User: The target is a peroxiredoxin from Pseudomonadota.

Target sequence: MNDGGADTAPNPMQLMLSALGACTAITLHMYAGRKQWPLSHVDVDLQLNPEGKPADANQITRSITLHGELDDEQRQRLLQIANACPVHKLLEGKVSIPTALTEAAQA

Starting nanobody, numbered sequentially: QVQLQESGGGLVQAGGSLRLSCKASGIRDSIWEMTWYRQAPGKERELVALIMDNGGSNTVDSVKGRFTISRDNVQNTVYLEMNNLKPEDTAVYYCNALASETGREYWGQGTQVTVSS

Predicted structure:
Amino acid sequence: MNDGGADTAPNPMQLMLSALGACTAITLHMYAGRKQWPLSHVDVDLQLNPEGKPADANQITRSITLHGELDDEQRQRLLQIANACPVHKLLEGKVSIPTALTEAAQA
Amino acid sequence: QVQLQESGGGLVQAGGSLRLSCKASGIRDSIWEMTWYRQAPGKERELVALIMDNGGSNTVDSVKGRFTISRDNVQNTVYLEMNNLKPEDTAVYYCNALASETGREYWGQGTQVTVSS
């Protein structure tokens, strides 16, 4: 049984997916803007392990809808650019998280 | 004058490795995107890999896992590490640079890569 209000805020995994979605959309808009390509809006749908967690790795599916009068070459280039976004590359890589405690300053 | 100079091509046996370099000189503008293309005889020039000024990069599916693009901001040089080469990778490889402010594209003269079976 859930406490009221718990489902109104994103959980930490949804926040991580939102970061990837934002990086994707920002990168696509910046690229298209610099190319002066008519990209009006980007929808990014992200799901973590929609078929259940695979045995060897997690899976994030990313579905991108590009809105605007873009030709096929522009759309294919924007797909390559989505795969180049920095958060995408971070999530694909090996990440180490060295962790330590610090002491609070005495006021 | 702006110049892009590719190097590192050559003849290599299948399964081998090469490292291509592309050094940019004479560009006053910052370079937003550097790209490797290749063109086999009788075929259209095709994208191979790209890298942006923020470090974001990608390689096309046909070479994913075998080719890696990287950039040295100190030397204004982009690299293409090519591993597990196949005869189908035989082509002239071209470096392309896209300037941030002007939007101008610059092309190198190309370097031949030949992969023998």

Expert: All structures and outcomes here are computed predictions, with nothing measured in an assay.

User: What does L50->K + D53->E + G56->Q + S57->P do to the nanobody's CDR2?

Expert: L50 rests on the target's I81, D53 forms a salt bridge with R34, G56 grazes A84, and S57 hydrogen-bonds to A84 through their backbones. The mutant ranks worse and has no reliable pose. Lysine may suit the nonpolar I81 poorly, and proline may distort the backbone.

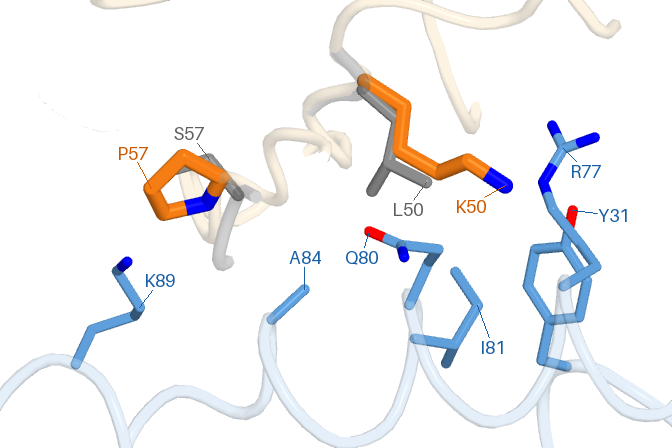
L50->K and S57->P overlaid on the starting pose near target I81 and A84, with old side chains gray, new ones orange and target residues blue. These views use one predicted model apiece and draw its polar contacts as dashes; the text follows the consensus of the predictions, so the two can differ.

User: And L50->A + T59->S?

Expert: L50 covers the target's I81, while T59 only brushes Q80. Predicted binding is weaker, with placement uncertain. Alanine is probably too short to cover I81.

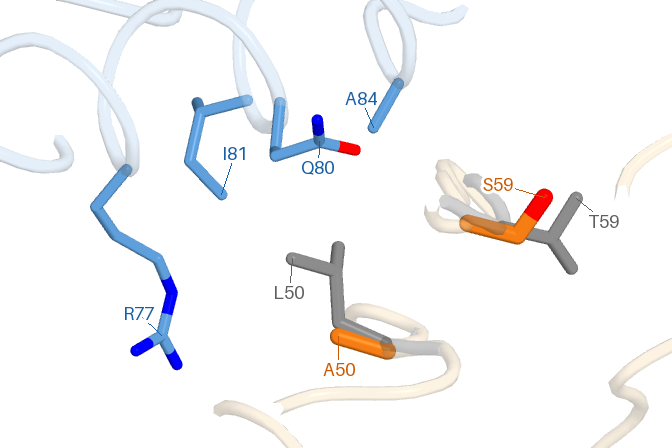
L50->A and T59->S overlaid on the starting pose near target Q80 and I81.

User: What about M52->L?

Expert: M52 lies against the target's A84. This mutant ranks better and becomes the working design. Leucine keeps that contact, binder T35 gains a hydrogen bond to target R77, and binder L50 reaches Q80 and A84. A less flexible side chain may help seat its neighbors.

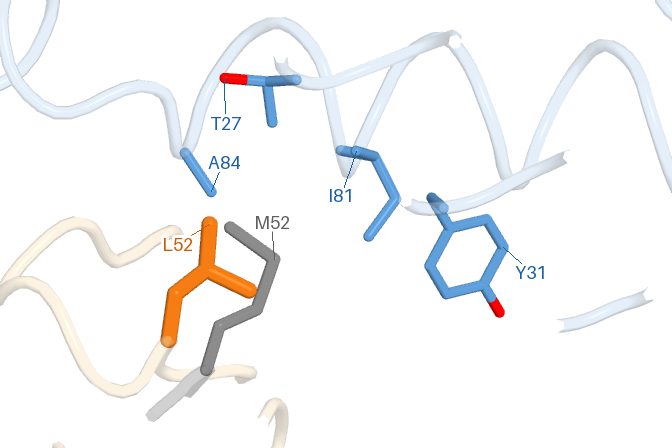
M52->L near target Y31, I81 and A84.

User: How does I31->V + G56->M fare?

Expert: I31, in CDR1, has no steady contact, and G56 skims the target's A84, C85, P86 and K89. Predicted binding is stronger, so both carry forward. M56 lies on target T27, M30 and A84, and binder E33 gains a salt bridge to K35, though T35 loses its bond to R77. Methionine plausibly fills empty space, but its effect is not separated from valine's.

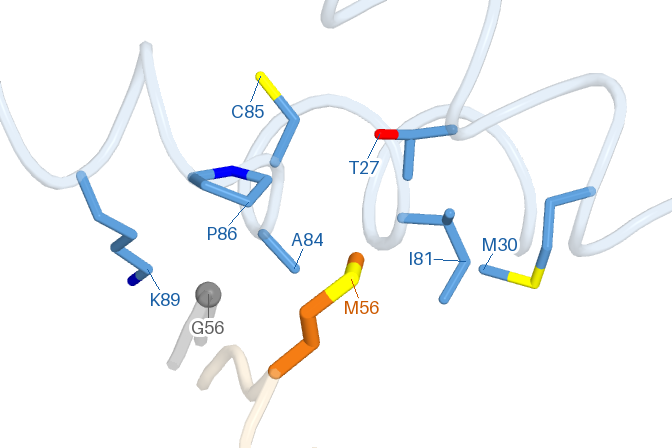
G56->M near target T27, M30 and A84.

User: What happens with L52->V + S57->T + T59->I?

Expert: L52 now leans on the target's Y31, S57 grazes A84 and K89, and T59 brushes Q80. The mutant ranks far worse, without a dependable pose. Valine may fall short of Y31, or three beta-branched residues may strain CDR2.

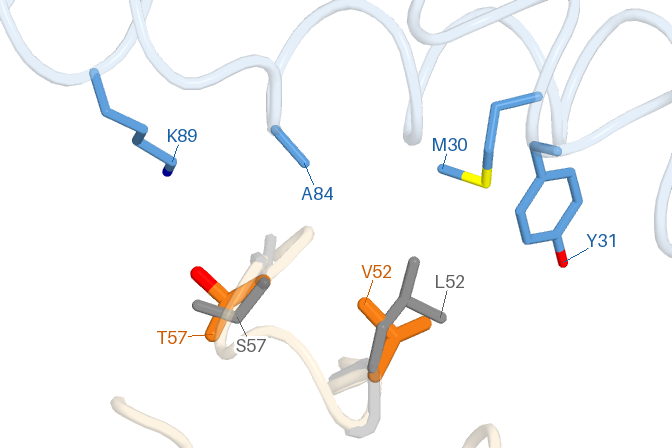
L52->V and S57->T overlaid on the working design's pose near target Y31, A84 and K89.

User: And M34->F + L50->I + S57->N?

Expert: M34 has no steady partner, L50 touches the target's R77 and I81, and S57 barely reaches A84 and K89. The trio ranks better and joins the working design. I50 keeps both contacts, N57 makes a backbone hydrogen bond to K89, and binder S100 makes one to R34. These bonds may help, though F34 could also act from outside the interface.

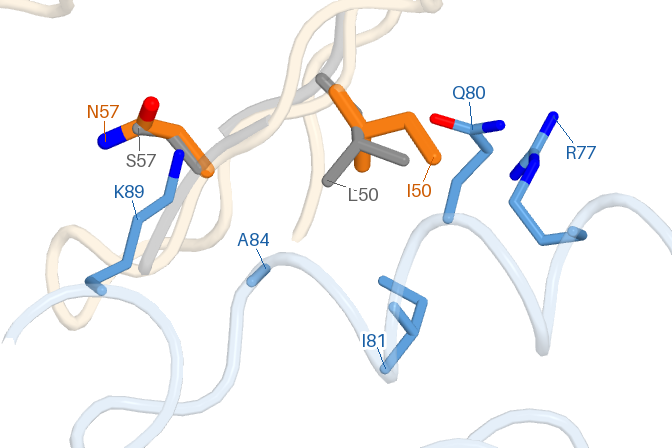
L50->I and S57->N near target R77, I81 and K89.

User: What does W32->I do?

Expert: W32, in CDR1, spans the target's Y31, R34 and K35. Predicted binding is much weaker. Isoleucine retains only R34, and binder I50 loses I81, although D53 regains its salt bridge to R34. A broad ring seems to cover this patch better than a branched chain.

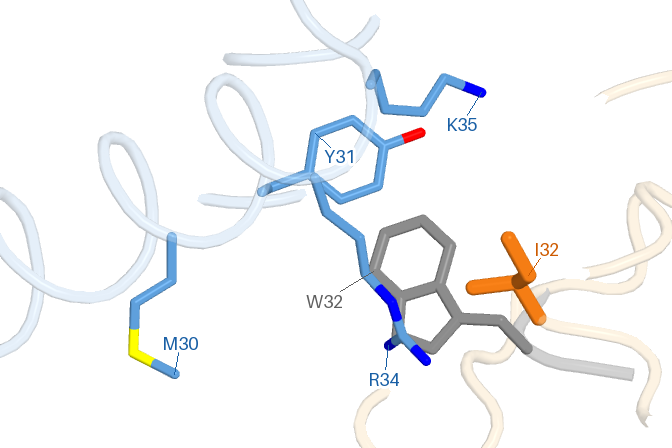
W32->I near target Y31, R34 and K35.

User: How about W32->F + E33->Y + I50->R + N58->Q?

Expert: W32 covers the target's Y31, R34 and K35, while E33 bonds to Y31 and pairs with K35 and R77. I50 touches R77 and I81. N58 hydrogen-bonds to Q80 and K89 and rests on N83 and A84. This ranks far worse, with no trustworthy pose. Removing an acid and adding arginine beside the target's positive R77 is a likely cause.

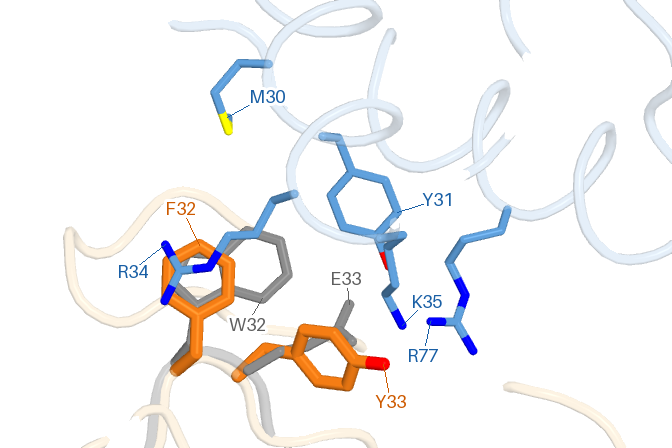
W32->F and E33->Y overlaid on the working design's pose near target Y31, K35 and R77.

User: And L98->G, in CDR3?

Expert: L98 lies against the target's K35. Predicted binding is essentially unchanged, and the working design keeps leucine. Glycine has no steady contact, but binder E33 now nestles against K35, perhaps compensating.

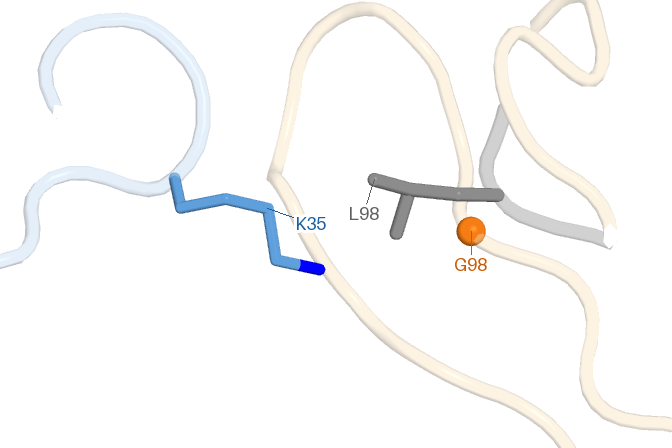
L98->G near target K35.

User: What about W32->E + T35->E + M56->D + N58->D?

Expert: W32 covers the target's Y31, R34 and K35, and T35 grazes R77. M56 lies on T27, M30 and A84, and N58 contacts Q80, N83, A84 and K89. The mutant ranks far worse and cannot be placed with confidence. Despite the positive residues nearby, four acids probably sacrifice too much nonpolar contact.

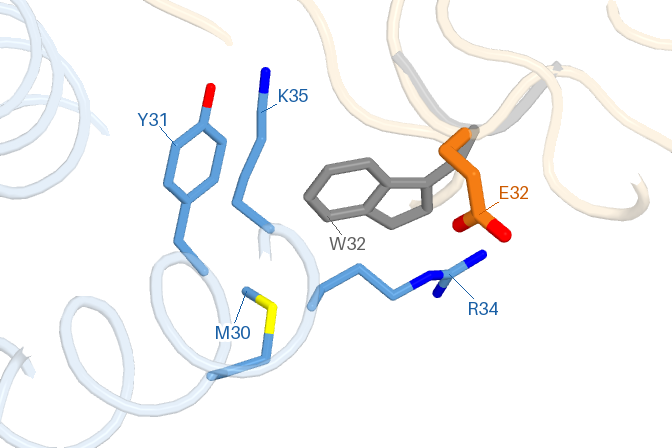
W32->E overlaid on the working design's pose near target Y31, R34 and K35.

User: How does W32->T + N57->D + N58->H + S100->Q do?

Expert: W32 spans the target's Y31, R34 and K35, N57 and N58 bond to K89, N58 also to Q80, and S100 to R34. Predicted binding is far weaker. D57 adds a salt bridge to K89 and H58 keeps Q80, but T32 hardly reaches R34 and Q100 has no steady contact. Losing the ring may outweigh the new charge pair.

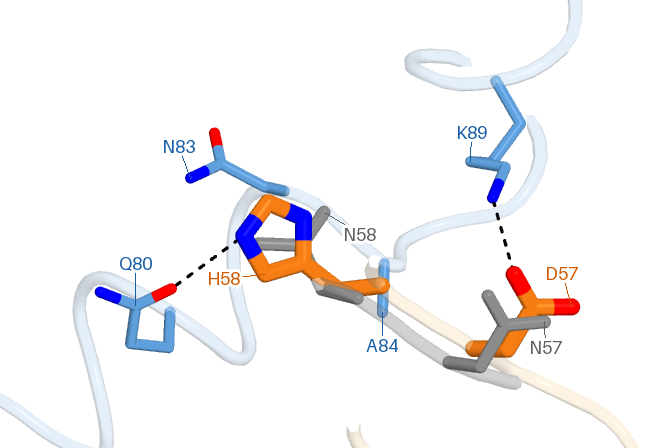
N58->H and N57->D near target Q80, N83 and K89.

User: And N58->Q + S100->R?

Expert: N58 hydrogen-bonds to the target's Q80 and K89, and S100's backbone bond is with R34. The pair ranks worse. Q58 keeps K89 but loses the Q80 bond and the A84 contact, while R100 sits near the like-charged R34. Repulsion or poorer fit could be responsible.

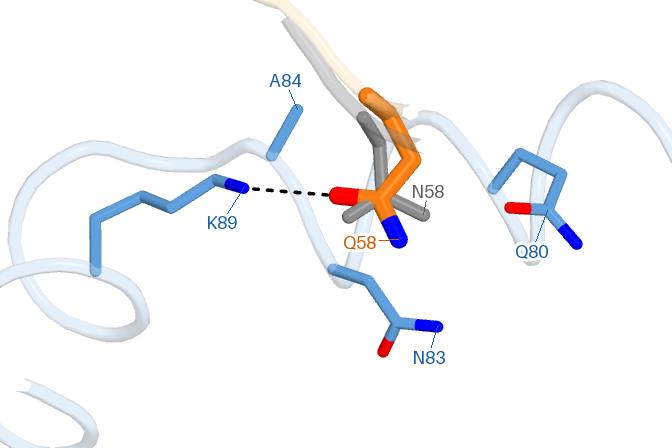
N58->Q near target Q80, N83, A84 and K89.

User: What does T35->D + N57->T + L98->M give?

Expert: T35 grazes the target's R77, N57 has its backbone bond to K89, and L98 touches K35. Predicted binding is weaker. D35 forms a salt bridge with R77 and M98 keeps K35, but binder residues 57 and 58 lose their bonds to K89, and S100 its bond to R34. Those losses may exceed the gain.

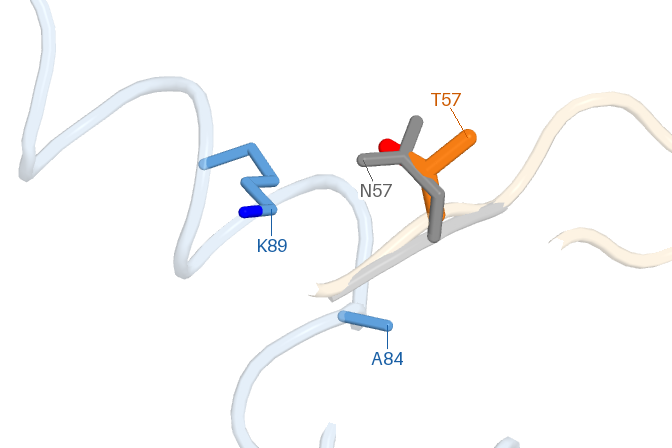
N57->T near target A84 and K89.

User: What about R28->T + W32->F + N58->T + L98->G?

Expert: R28 has no steady contact, W32 covers the target's Y31, R34 and K35, N58 contacts Q80, N83, A84 and K89, and L98 touches K35. This mutant ranks better and becomes the working design. F32 keeps all three contacts, T58 retains N83 and A84, and T28 and G98 have no steady partners. Binder T35, D53 and N57 gain bonds to R77, R34 and K89, respectively. The smaller side chains may let the loops settle, but no single mutation can be credited.

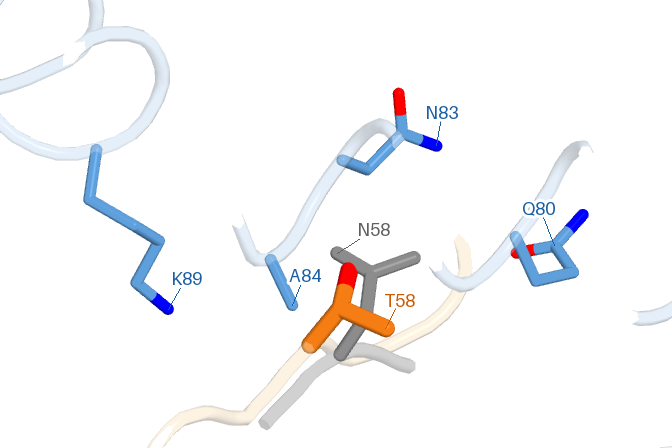
N58->T near target Q80, N83, A84 and K89.

User: And I50->E + M56->Q?

Expert: I50 touches the target's R77 and I81, and M56 now lies on T27 and P86. The result ranks far worse, leaving no reliable pose. Both sites probably need nonpolar side chains, even with R77 close by.

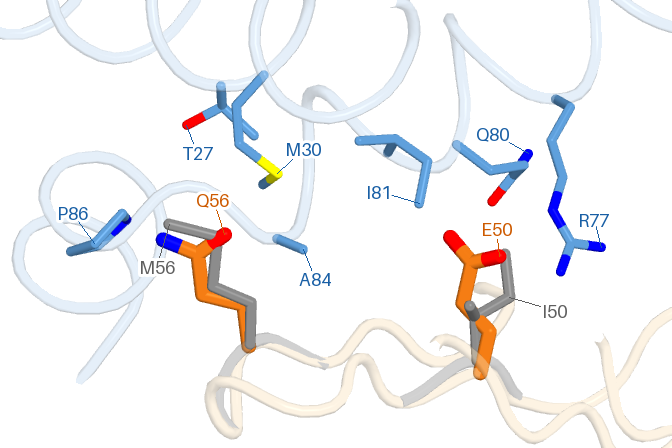
I50->E and M56->Q overlaid on the working design's pose near target T27, R77, I81 and P86.

User: How does F32->E fare?

Expert: F32 covers the target's Y31, R34 and K35. Predicted binding is weaker. Glutamate forms a salt bridge with R34 but loses the other two, suggesting that coverage matters more here than charge pairing.

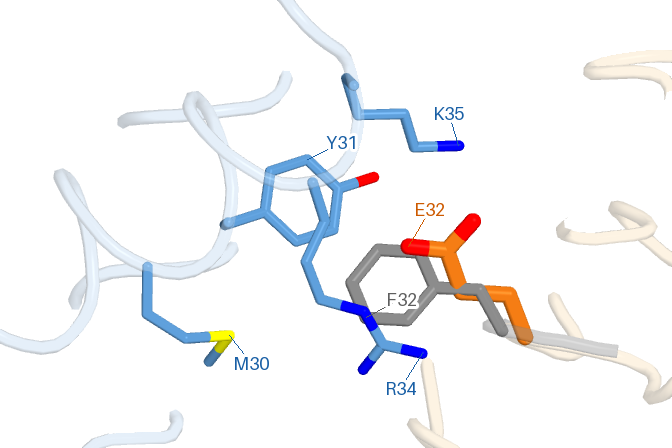
F32->E near target Y31, R34 and K35.

User: And F32->I?

Expert: The ring again starts against the target's Y31, R34 and K35. The mutant ranks worse. Isoleucine holds R34 and K35 but misses Y31, so being nonpolar is apparently not enough.

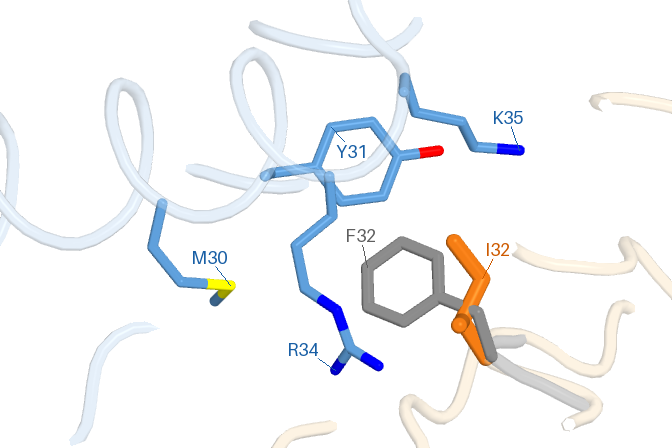
F32->I near target Y31, R34 and K35.

User: Which design is best overall?

Expert: The working design, which ranks far better than the start and has a confidently predicted interface. It carries R28->T + I31->V + W32->F + M34->F + L50->I + M52->L + G56->M + S57->N + N58->T + L98->G.

Its sequence: QVQLQESGGGLVQAGGSLRLSCKASGITDSVFEFTWYRQAPGKERELVAIILDNGMNTTVDSVKGRFTISRDNVQNTVYLEMNNLKPEDTAVYYCNAGASETGREYWGQGTQVTVSS

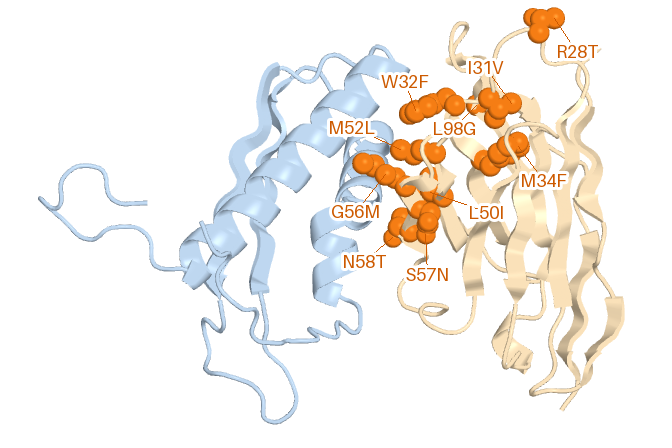
The final complex, with the target pale blue, the binder pale orange and side chains that differ from the start as orange spheres.

User: What does this target want from a binder?

Expert: The predictions favor an aromatic ring at binder position 32, across the target's Y31, R34 and K35. They also favor nonpolar side chains in CDR2: isoleucine or leucine at 50 against I81, leucine at 52 against Y31, and methionine at 56 against T27 and P86. Single mutations support the choices at 32 and 52, while 50 and 56 are inferred from combinations.

Polar contacts surround these. Binder E33 pairs with target K35 and R77, D53 with R34, and K64 with E92. Binder T35 and Y37 hydrogen-bond to R77, and N57 to K89, while a compact T58 fits against N83 and A84. Position 98 can do without a side chain.

The predictions disfavor losing the ring at 32, putting charged or tiny residues at 50, and adding positive charge beside the target's R34 or R77. Extra acids do not appear to repay the nonpolar contacts they replace.